# A minibinder for a nuclear transport factor 2 family protein

The target is a nuclear transport factor 2 family protein from Pseudomonadota.

Target sequence: MSGIKGAPTFCAYRTRKPPMSADSAQACTAVFTAALIRRDIEGALALLTDDVVFFYSNGTAVVGKEAFAALMTASWKVVADYSYSTLDQAWVSETEDAAAAIYSFAWSGRVGEAEVGGGGRGTRVFRKTPGAGWRIAHEHLSTGQWRP

Starting binder: MKKLTVPIEVEDGTIILTITITEDENGEPVYDVIATPEDGDPITDDDKEIAKLLLGFMFPGADINKVIFLN

Predicted structure:
Amino acid sequence: MSGIKGAPTFCAYRTRKPPMSADSAQACTAVFTAALIRRDIEGALALLTDDVVFFYSNGTAVVGKEAFAALMTASWKVVADYSYSTLDQAWVSETEDAAAAIYSFAWSGRVGEAEVGGGGRGTRVFRKTPGAGWRIAHEHLSTGQWRP
Amino acid sequence: MKKLTVPIEVEDGTIILTITITEDENGEPVYDVIATPEDGDPITDDDKEIAKLLLGFMFPGADINKVIFLN
Repeated sequence: MSGIKGAPTFCAYRTRKPPMSADSAQACTAVFTAALIRRDIEGALALLTDDVVFFYSNGTAVVGKEAFAALMTASWKVVADYSYSTLDQAWVSETEDAAAAIYSFAWSGRVGEAEVGGGGRGTRVFRKTPGAGWRIAHEHLSTGQWRP
Repeated sequence: MKKLTVPIEVEDGTIILTITITEDENGEPVYDVIATPEDGDPITDDDKEIAKLLLGFMFPGADINKVIFLN
């Protein structure tokens, strides 16, 4: 009789990963933000519509999940110690299948020996699709902090 | 004054961003950016647009329309 390895783990208590679809706009934005913090590109893309549009503070734009993924993954390769947060979130509109939130954001990191970072304020626009849950359809960022 | 050398990946390889950061009279950062191909291949127009997008994302104060692309 060979030795028995450690006891089997019947960890039914391990919760499932955060849902790939979200049951509310609040859950959608929280899961998306958490995915960015973890640099989890697949998790972030799951919370975007296929036709998502991002407007950035310097007048550039990114259209679609693939372009967003390329931007984020390329940036994470260059920026060490990446950190991202949002705060002061407020819901300015919410219906059964559409919502919009405003918030402040900040990020930081390091490029080579230089500390880098930025911040500002954002608007996220959400859409619910029957059977697919809530997803972000648009994010618009600008400079300046939002303070409720 | 600070000077950075930042490799970025584009469709046709790697572009090296040489970024010099100074301050204007009001203390605001001023970015001078020169982009060169790592291996000497010409930088395509598509790669220039990727480089500008990445630069602006990493350094929001940079003027992406003033980047000097050297082949």

All structures, and all effects of a swap on binding, are computed rather than measured.

## The binder's helix and outlying loops

The first design, Leu54Met in the binder's helix, is predicted to be damaging. Leu54 rests against Leu71 and Ala74 on a target helix, whereas the methionine version cannot be placed reliably on the target. Both side chains are hydrophobic, so the shorter, branched leucine may simply fit better. The starting binder remains the current lead.

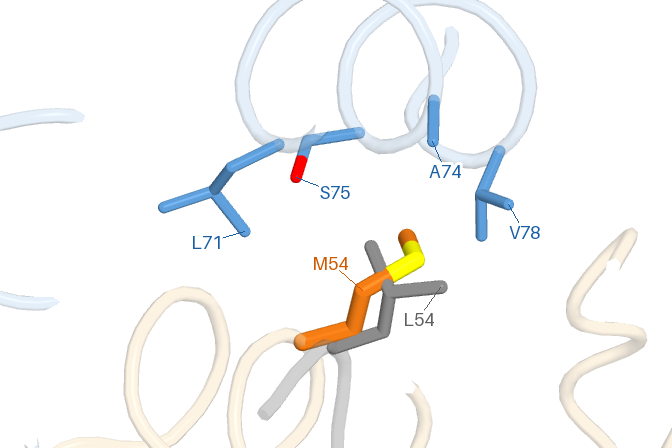
Leu54Met, with the old side chain in gray, the new one in orange, and target Leu71, Ala74, Ser75 and Val78 in blue. Each close-up shows one of several predicted models, with close polar atoms joined by dashes; the discussion ignores those that don't recur across predictions.

Thr44Ser, in a binder loop, is predicted to be advantageous. The swap removes a methyl group and keeps the hydroxyl. Neither residue makes a stable contact with the target, so the contacts do not explain the gain. This design becomes the current lead.

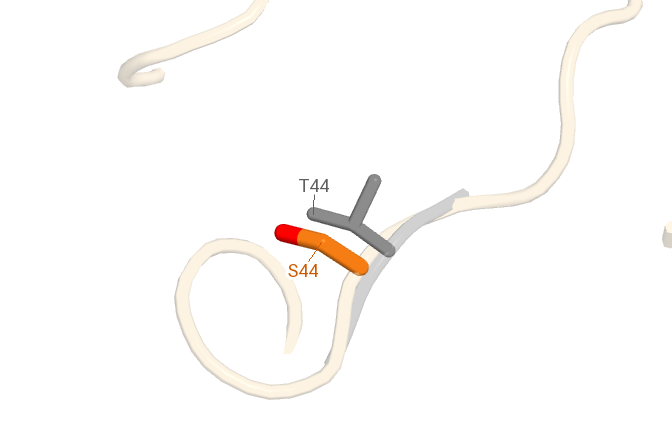
Thr44Ser, with no target residue near enough to draw.

Back in the helix, Phe57Asn is predicted to be severely damaging and is dropped. The phenylalanine ring lies against target Tyr56, Leu71, Met72 and Ser75, a mostly nonpolar patch. With asparagine, no dependable binding arrangement emerges. A polar amide is probably costly to bury here, where few partners could replace its hydrogen bonds to water.

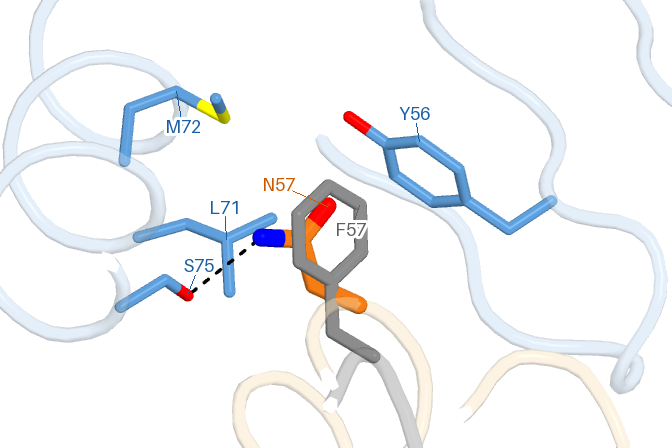
Phe57Asn beside target Tyr56, Leu71, Met72 and Ser75.

Asn71Gln lengthens the binder's C-terminal side chain by one methylene and is predicted to be damaging. Neither amide engages the target consistently, which leaves the cause unclear. The current lead keeps Asn71.

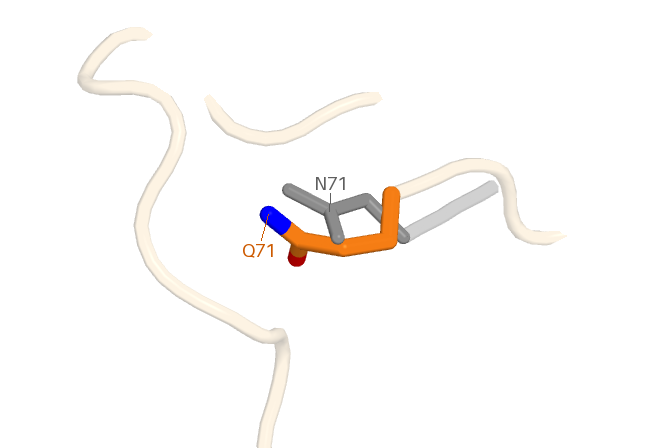
Asn71Gln, with no target residue within drawing range.

Ile50Glu puts a negative charge on the binder's helix, a change predicted to be damaging. Position 50 has no lasting target contact before or after, yet the binder shifts. Its Met58 leaves target Val79 and its Phe59 leaves target Val111 and Val116, while its Lys2 gains a hydrogen bond to the backbone of target Glu115. The effect appears to be indirect, and Ile50 stays.

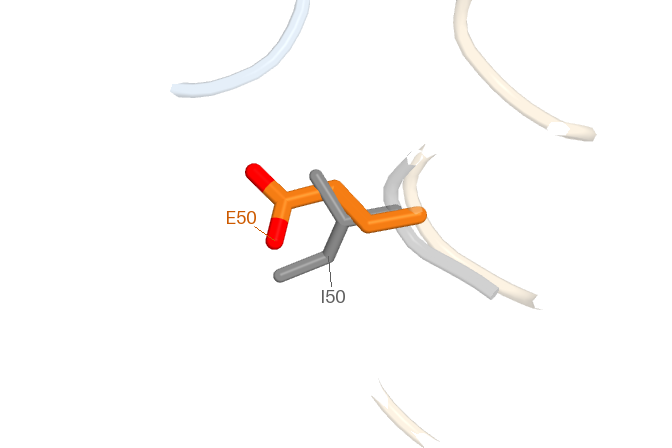
Ile50Glu, with no target residue close enough to show.

## Around the end of the helix

In the loop after the helix, Asp63Phe is predicted to be strongly advantageous. The aspartate has no steady partner on the target, and the phenylalanine only grazes target Thr143, but the binder settles into a different position. Binder Lys2 now hydrogen-bonds to the backbone of target Glu115, binder Leu4 meets target Val116, and the backbone of binder Lys52 hydrogen-bonds to target Asn58. In exchange, binder Leu53 loses target Val62, and binder Phe59 loses target Val111 and Val116.

The benefit may owe more to this repositioning, or to removing a charge, than to the ring's own contact. Phe63 joins Ser44 in the current lead.

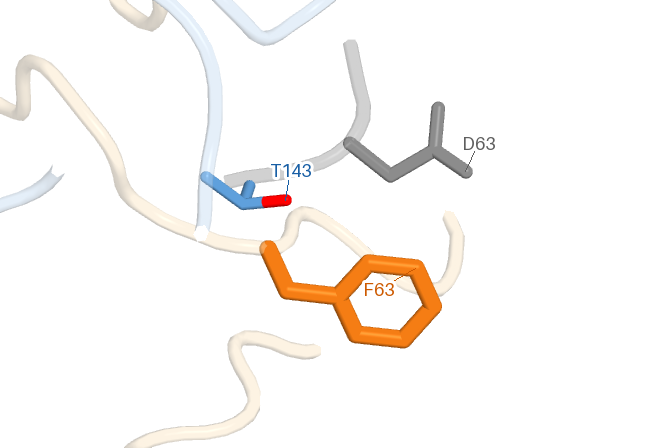
Asp63Phe near target Thr143, with the old binder superimposed on the new pose.

The helix swap Lys52Ile is predicted to be tolerated, with no clear gain or loss. The hydrogen bond to target Asn58 uses the binder's backbone and survives the change of side chain, although binder Leu54 slips off target Ala74. The current lead is unchanged.

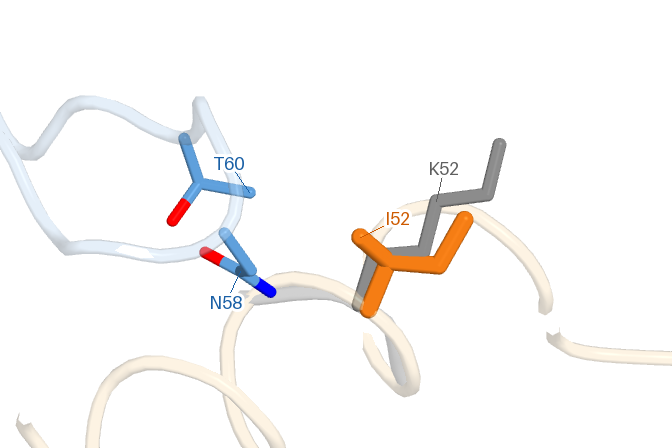
Lys52Ile beside target Asn58 and Thr60.

One helical turn along, Gly56Tyr is predicted to be damaging and is not kept. The glycine lightly brushes target Tyr56, Asn58 and Thr60. The new ring presses against the latter two, but binder Lys52 loses its hydrogen bond to target Asn58, and binder Met58 parts from target Val79. Glycine, lacking a side chain, probably lets the helix approach more closely.

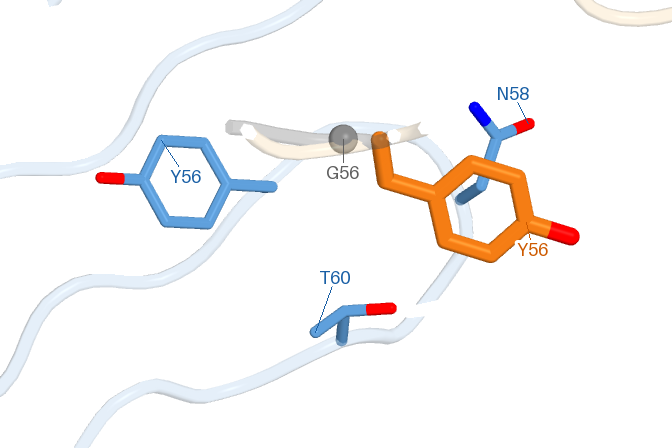
Binder swap Gly56Tyr with target Tyr56, Asn58 and Thr60.

The design with Gly61His, in the adjoining loop, is predicted to be neutral. Glycine makes a backbone hydrogen bond to target Ser57. Histidine's backbone bonds to target Trp107 instead, and the residue nestles among target Met72, Tyr82, Tyr84, Phe105 and Trp107.

The binder also moves. Its Leu4 trades target Val116 for Val111 and Ala114, its Pro29 reaches target Gly118, and its Lys52 and Leu53 lose target Asn58 and Thr60, respectively. Gains and losses plausibly cancel, and the current lead retains Gly61.

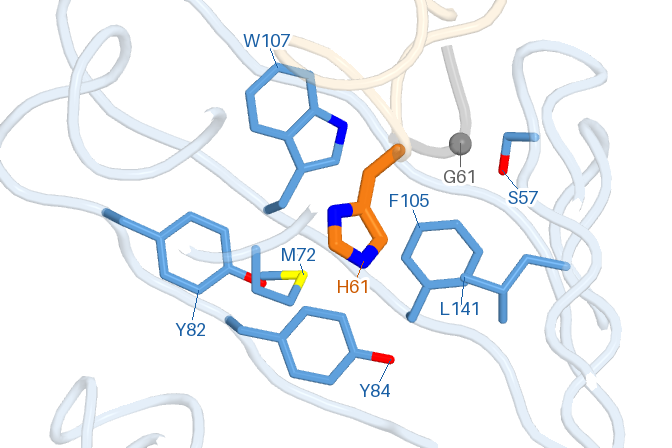
Gly61His among target Ser57, Met72, Tyr82, Tyr84, Phe105 and Trp107, with the old binder overlaid on the new pose.

## The binder's strands and polar contacts

On the binder's third strand, Tyr31Trp is predicted to be advantageous. Tyrosine scarcely reaches target Gly117, whereas tryptophan lies against target Val116. The larger indole likely covers this nonpolar spot on the target strand better, even though binder Leu54 loses target Ala74 and binder Ile64 loses target Asn58. Trp31 is carried forward.

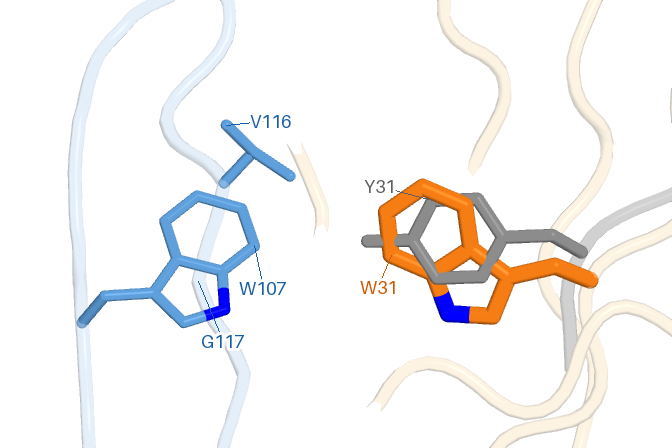
Tyr31Trp with target Trp107, Val116 and Gly117.

Lys52Arg preserves a positive charge on the helix and is predicted to be tolerated. The backbone hydrogen bond to target Asn58 again persists. Since lysine, isoleucine and arginine fare alike, the side chain seems to matter little here. The current lead keeps lysine.

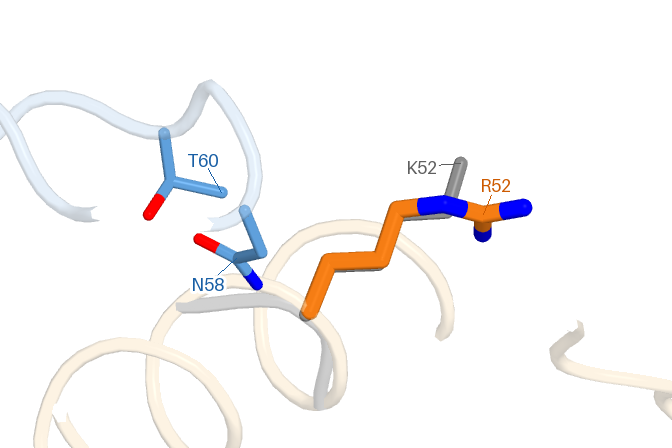
Lys52Arg next to target Asn58 and Thr60.

The same exchange on the first strand, Lys2Arg, is also predicted to be tolerated. Both long, basic side chains can donate hydrogen bonds, and each bonds to the backbone of target Glu115, which may make them interchangeable. Lys2 stays.

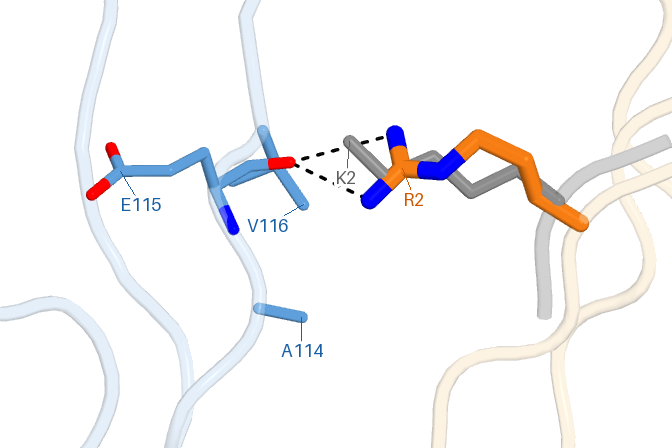
Lys2Arg alongside target Ala114, Glu115 and Val116.

## The hydrophobic center

Met58Val, in the helix, is predicted to be neutral. Valine is shorter but touches the same target residues as methionine: Ser75, Val78 and Val79. Binder Leu54 regains target Ala74 and binder Phe59 regains target Val111, without net benefit. The patch apparently accepts either nonpolar shape, and the current lead keeps Met58.

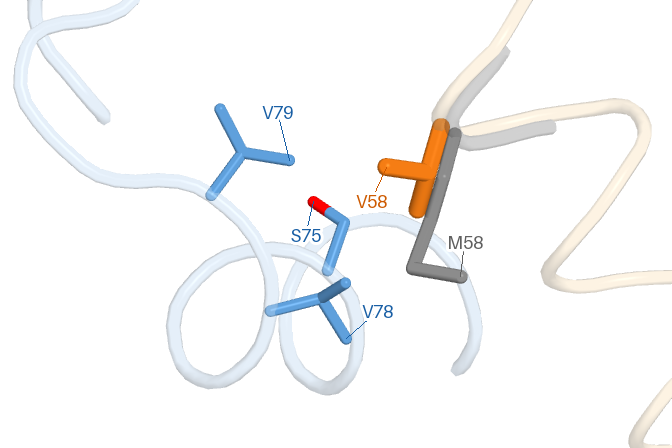
Met58Val facing target Ser75, Val78 and Val79.

At the neighboring position, Phe57Val is predicted to be advantageous. In the current lead, phenylalanine contacts target Tyr56, Phe68, Leu71, Met72 and Ser75, of which valine retains only Tyr56, Leu71 and Met72. Taken with the asparagine result, this suggests that the site needs a hydrophobic side chain but not an aromatic one. The compact valine may seat more easily, though the contacts alone do not show why. This design becomes the current lead.

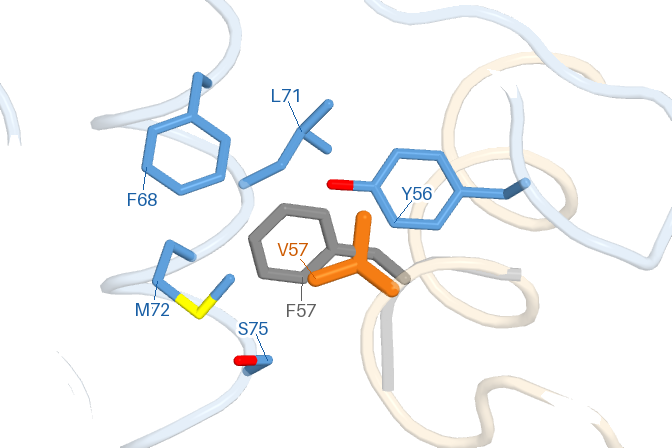
Phe57Val with target Tyr56, Phe68, Leu71, Met72 and Ser75.

Just beyond the helix, Pro60Ile is predicted to be tolerated. Proline sits against target Phe105 and Trp107 and makes a backbone hydrogen bond to the latter. Isoleucine keeps these interactions and adds target Tyr56, Tyr84 and Leu141, while binder Ile64 returns to target Asn58. Losing proline's rigidity may offset the wider packing. The swap is not adopted.

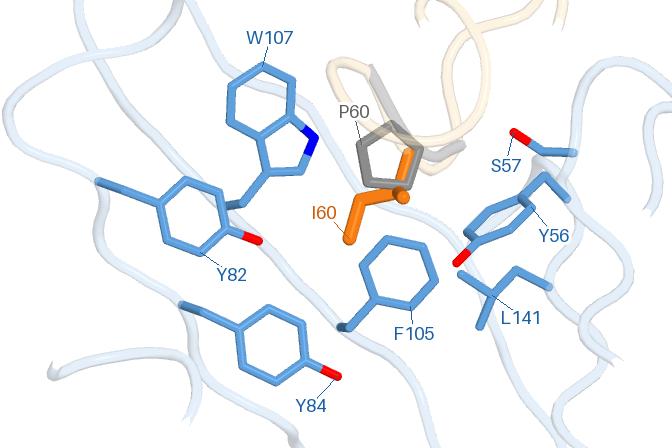
Pro60Ile amid target residues including Tyr56, Tyr84, Phe105, Trp107 and Leu141.

## The rim of the interface and beyond

Ile8Leu, on the binder's first strand, is predicted to be neutral. Both isomers only skim target Val78, so moving the branch point presumably changes little at the interface. Ile8 remains in the current lead.

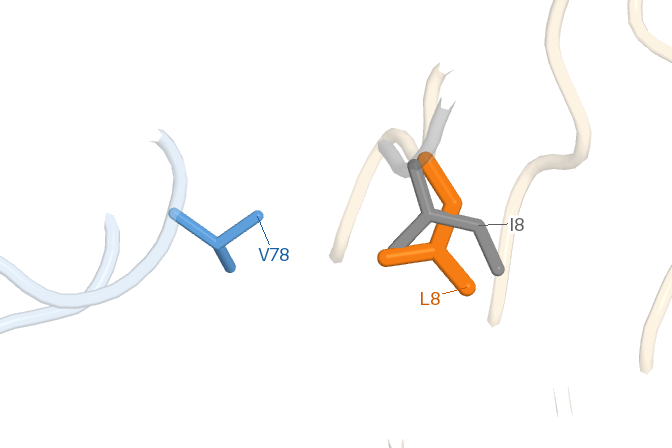
Ile8Leu near target Val78.

On the fourth strand, Leu70Arg is predicted to be tolerated. Neither residue holds a contact with the target, which may be why a charged side chain can replace a nonpolar one. The current lead keeps Leu70.

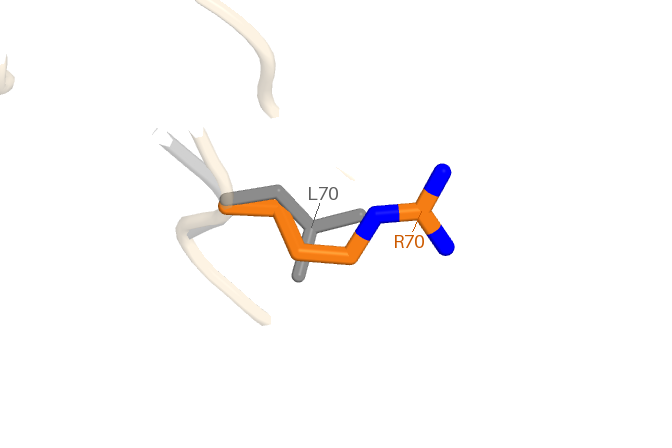
Leu70Arg, with no target residue near enough to appear.

## What the target asks of a binder

The best design carries Tyr31Trp/Thr44Ser/Phe57Val/Asp63Phe. Together these swaps are predicted to be strongly advantageous over the starting binder, and the interface is modelled with confidence.

Final binder: MKKLTVPIEVEDGTIILTITITEDENGEPVWDVIATPEDGDPISDDDKEIAKLLLGVMFPGAFINKVIFLN

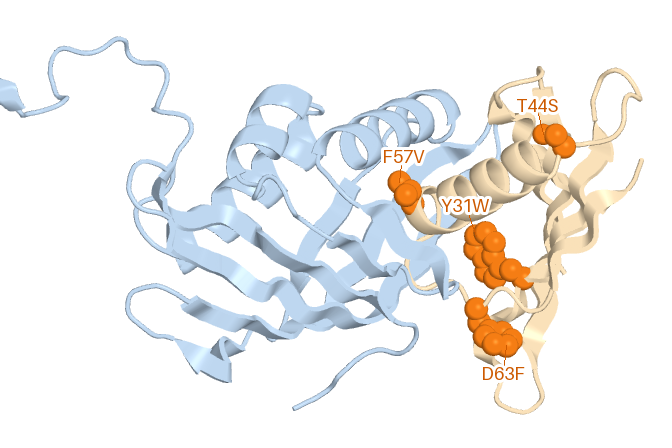
The final complex, with the target in pale blue, the binder in pale orange, and side chains that differ from the start as orange spheres.

The predictions favor a hydrophobic helix face, made of binder Leu53, Leu54, Val57 and Met58, laid along the target from Leu71 to Val79. Position 57 does best with a compact nonpolar residue, position 54 prefers leucine to methionine, and position 58 accepts methionine or valine. Glycine suits the close approach at position 56.

Beside the helix, binder Phe59 and Pro60 cover target Trp107, and either proline or isoleucine at position 60 also meets target Phe105. From the strands, binder Trp31 and Leu4 cover target Val116, and binder Val6 covers target Val111. Backbone hydrogen bonds link binder positions 52, 60 and 61 to target Asn58, Trp107 and Ser57, while lysine or arginine at binder position 2 reaches the backbone of target Glu115. Binder Phe63 and Ser44 are favored too, despite little or no direct contact.

Above all, the predictions argue against polar asparagine at binder position 57. They also disfavor bulky tyrosine at 56, glutamate at 50 and, for unclear reasons, glutamine at 71. Broader packing at binder positions 60 and 61 brings no predicted gain, so fit appears to matter more here than the sheer number of contacts.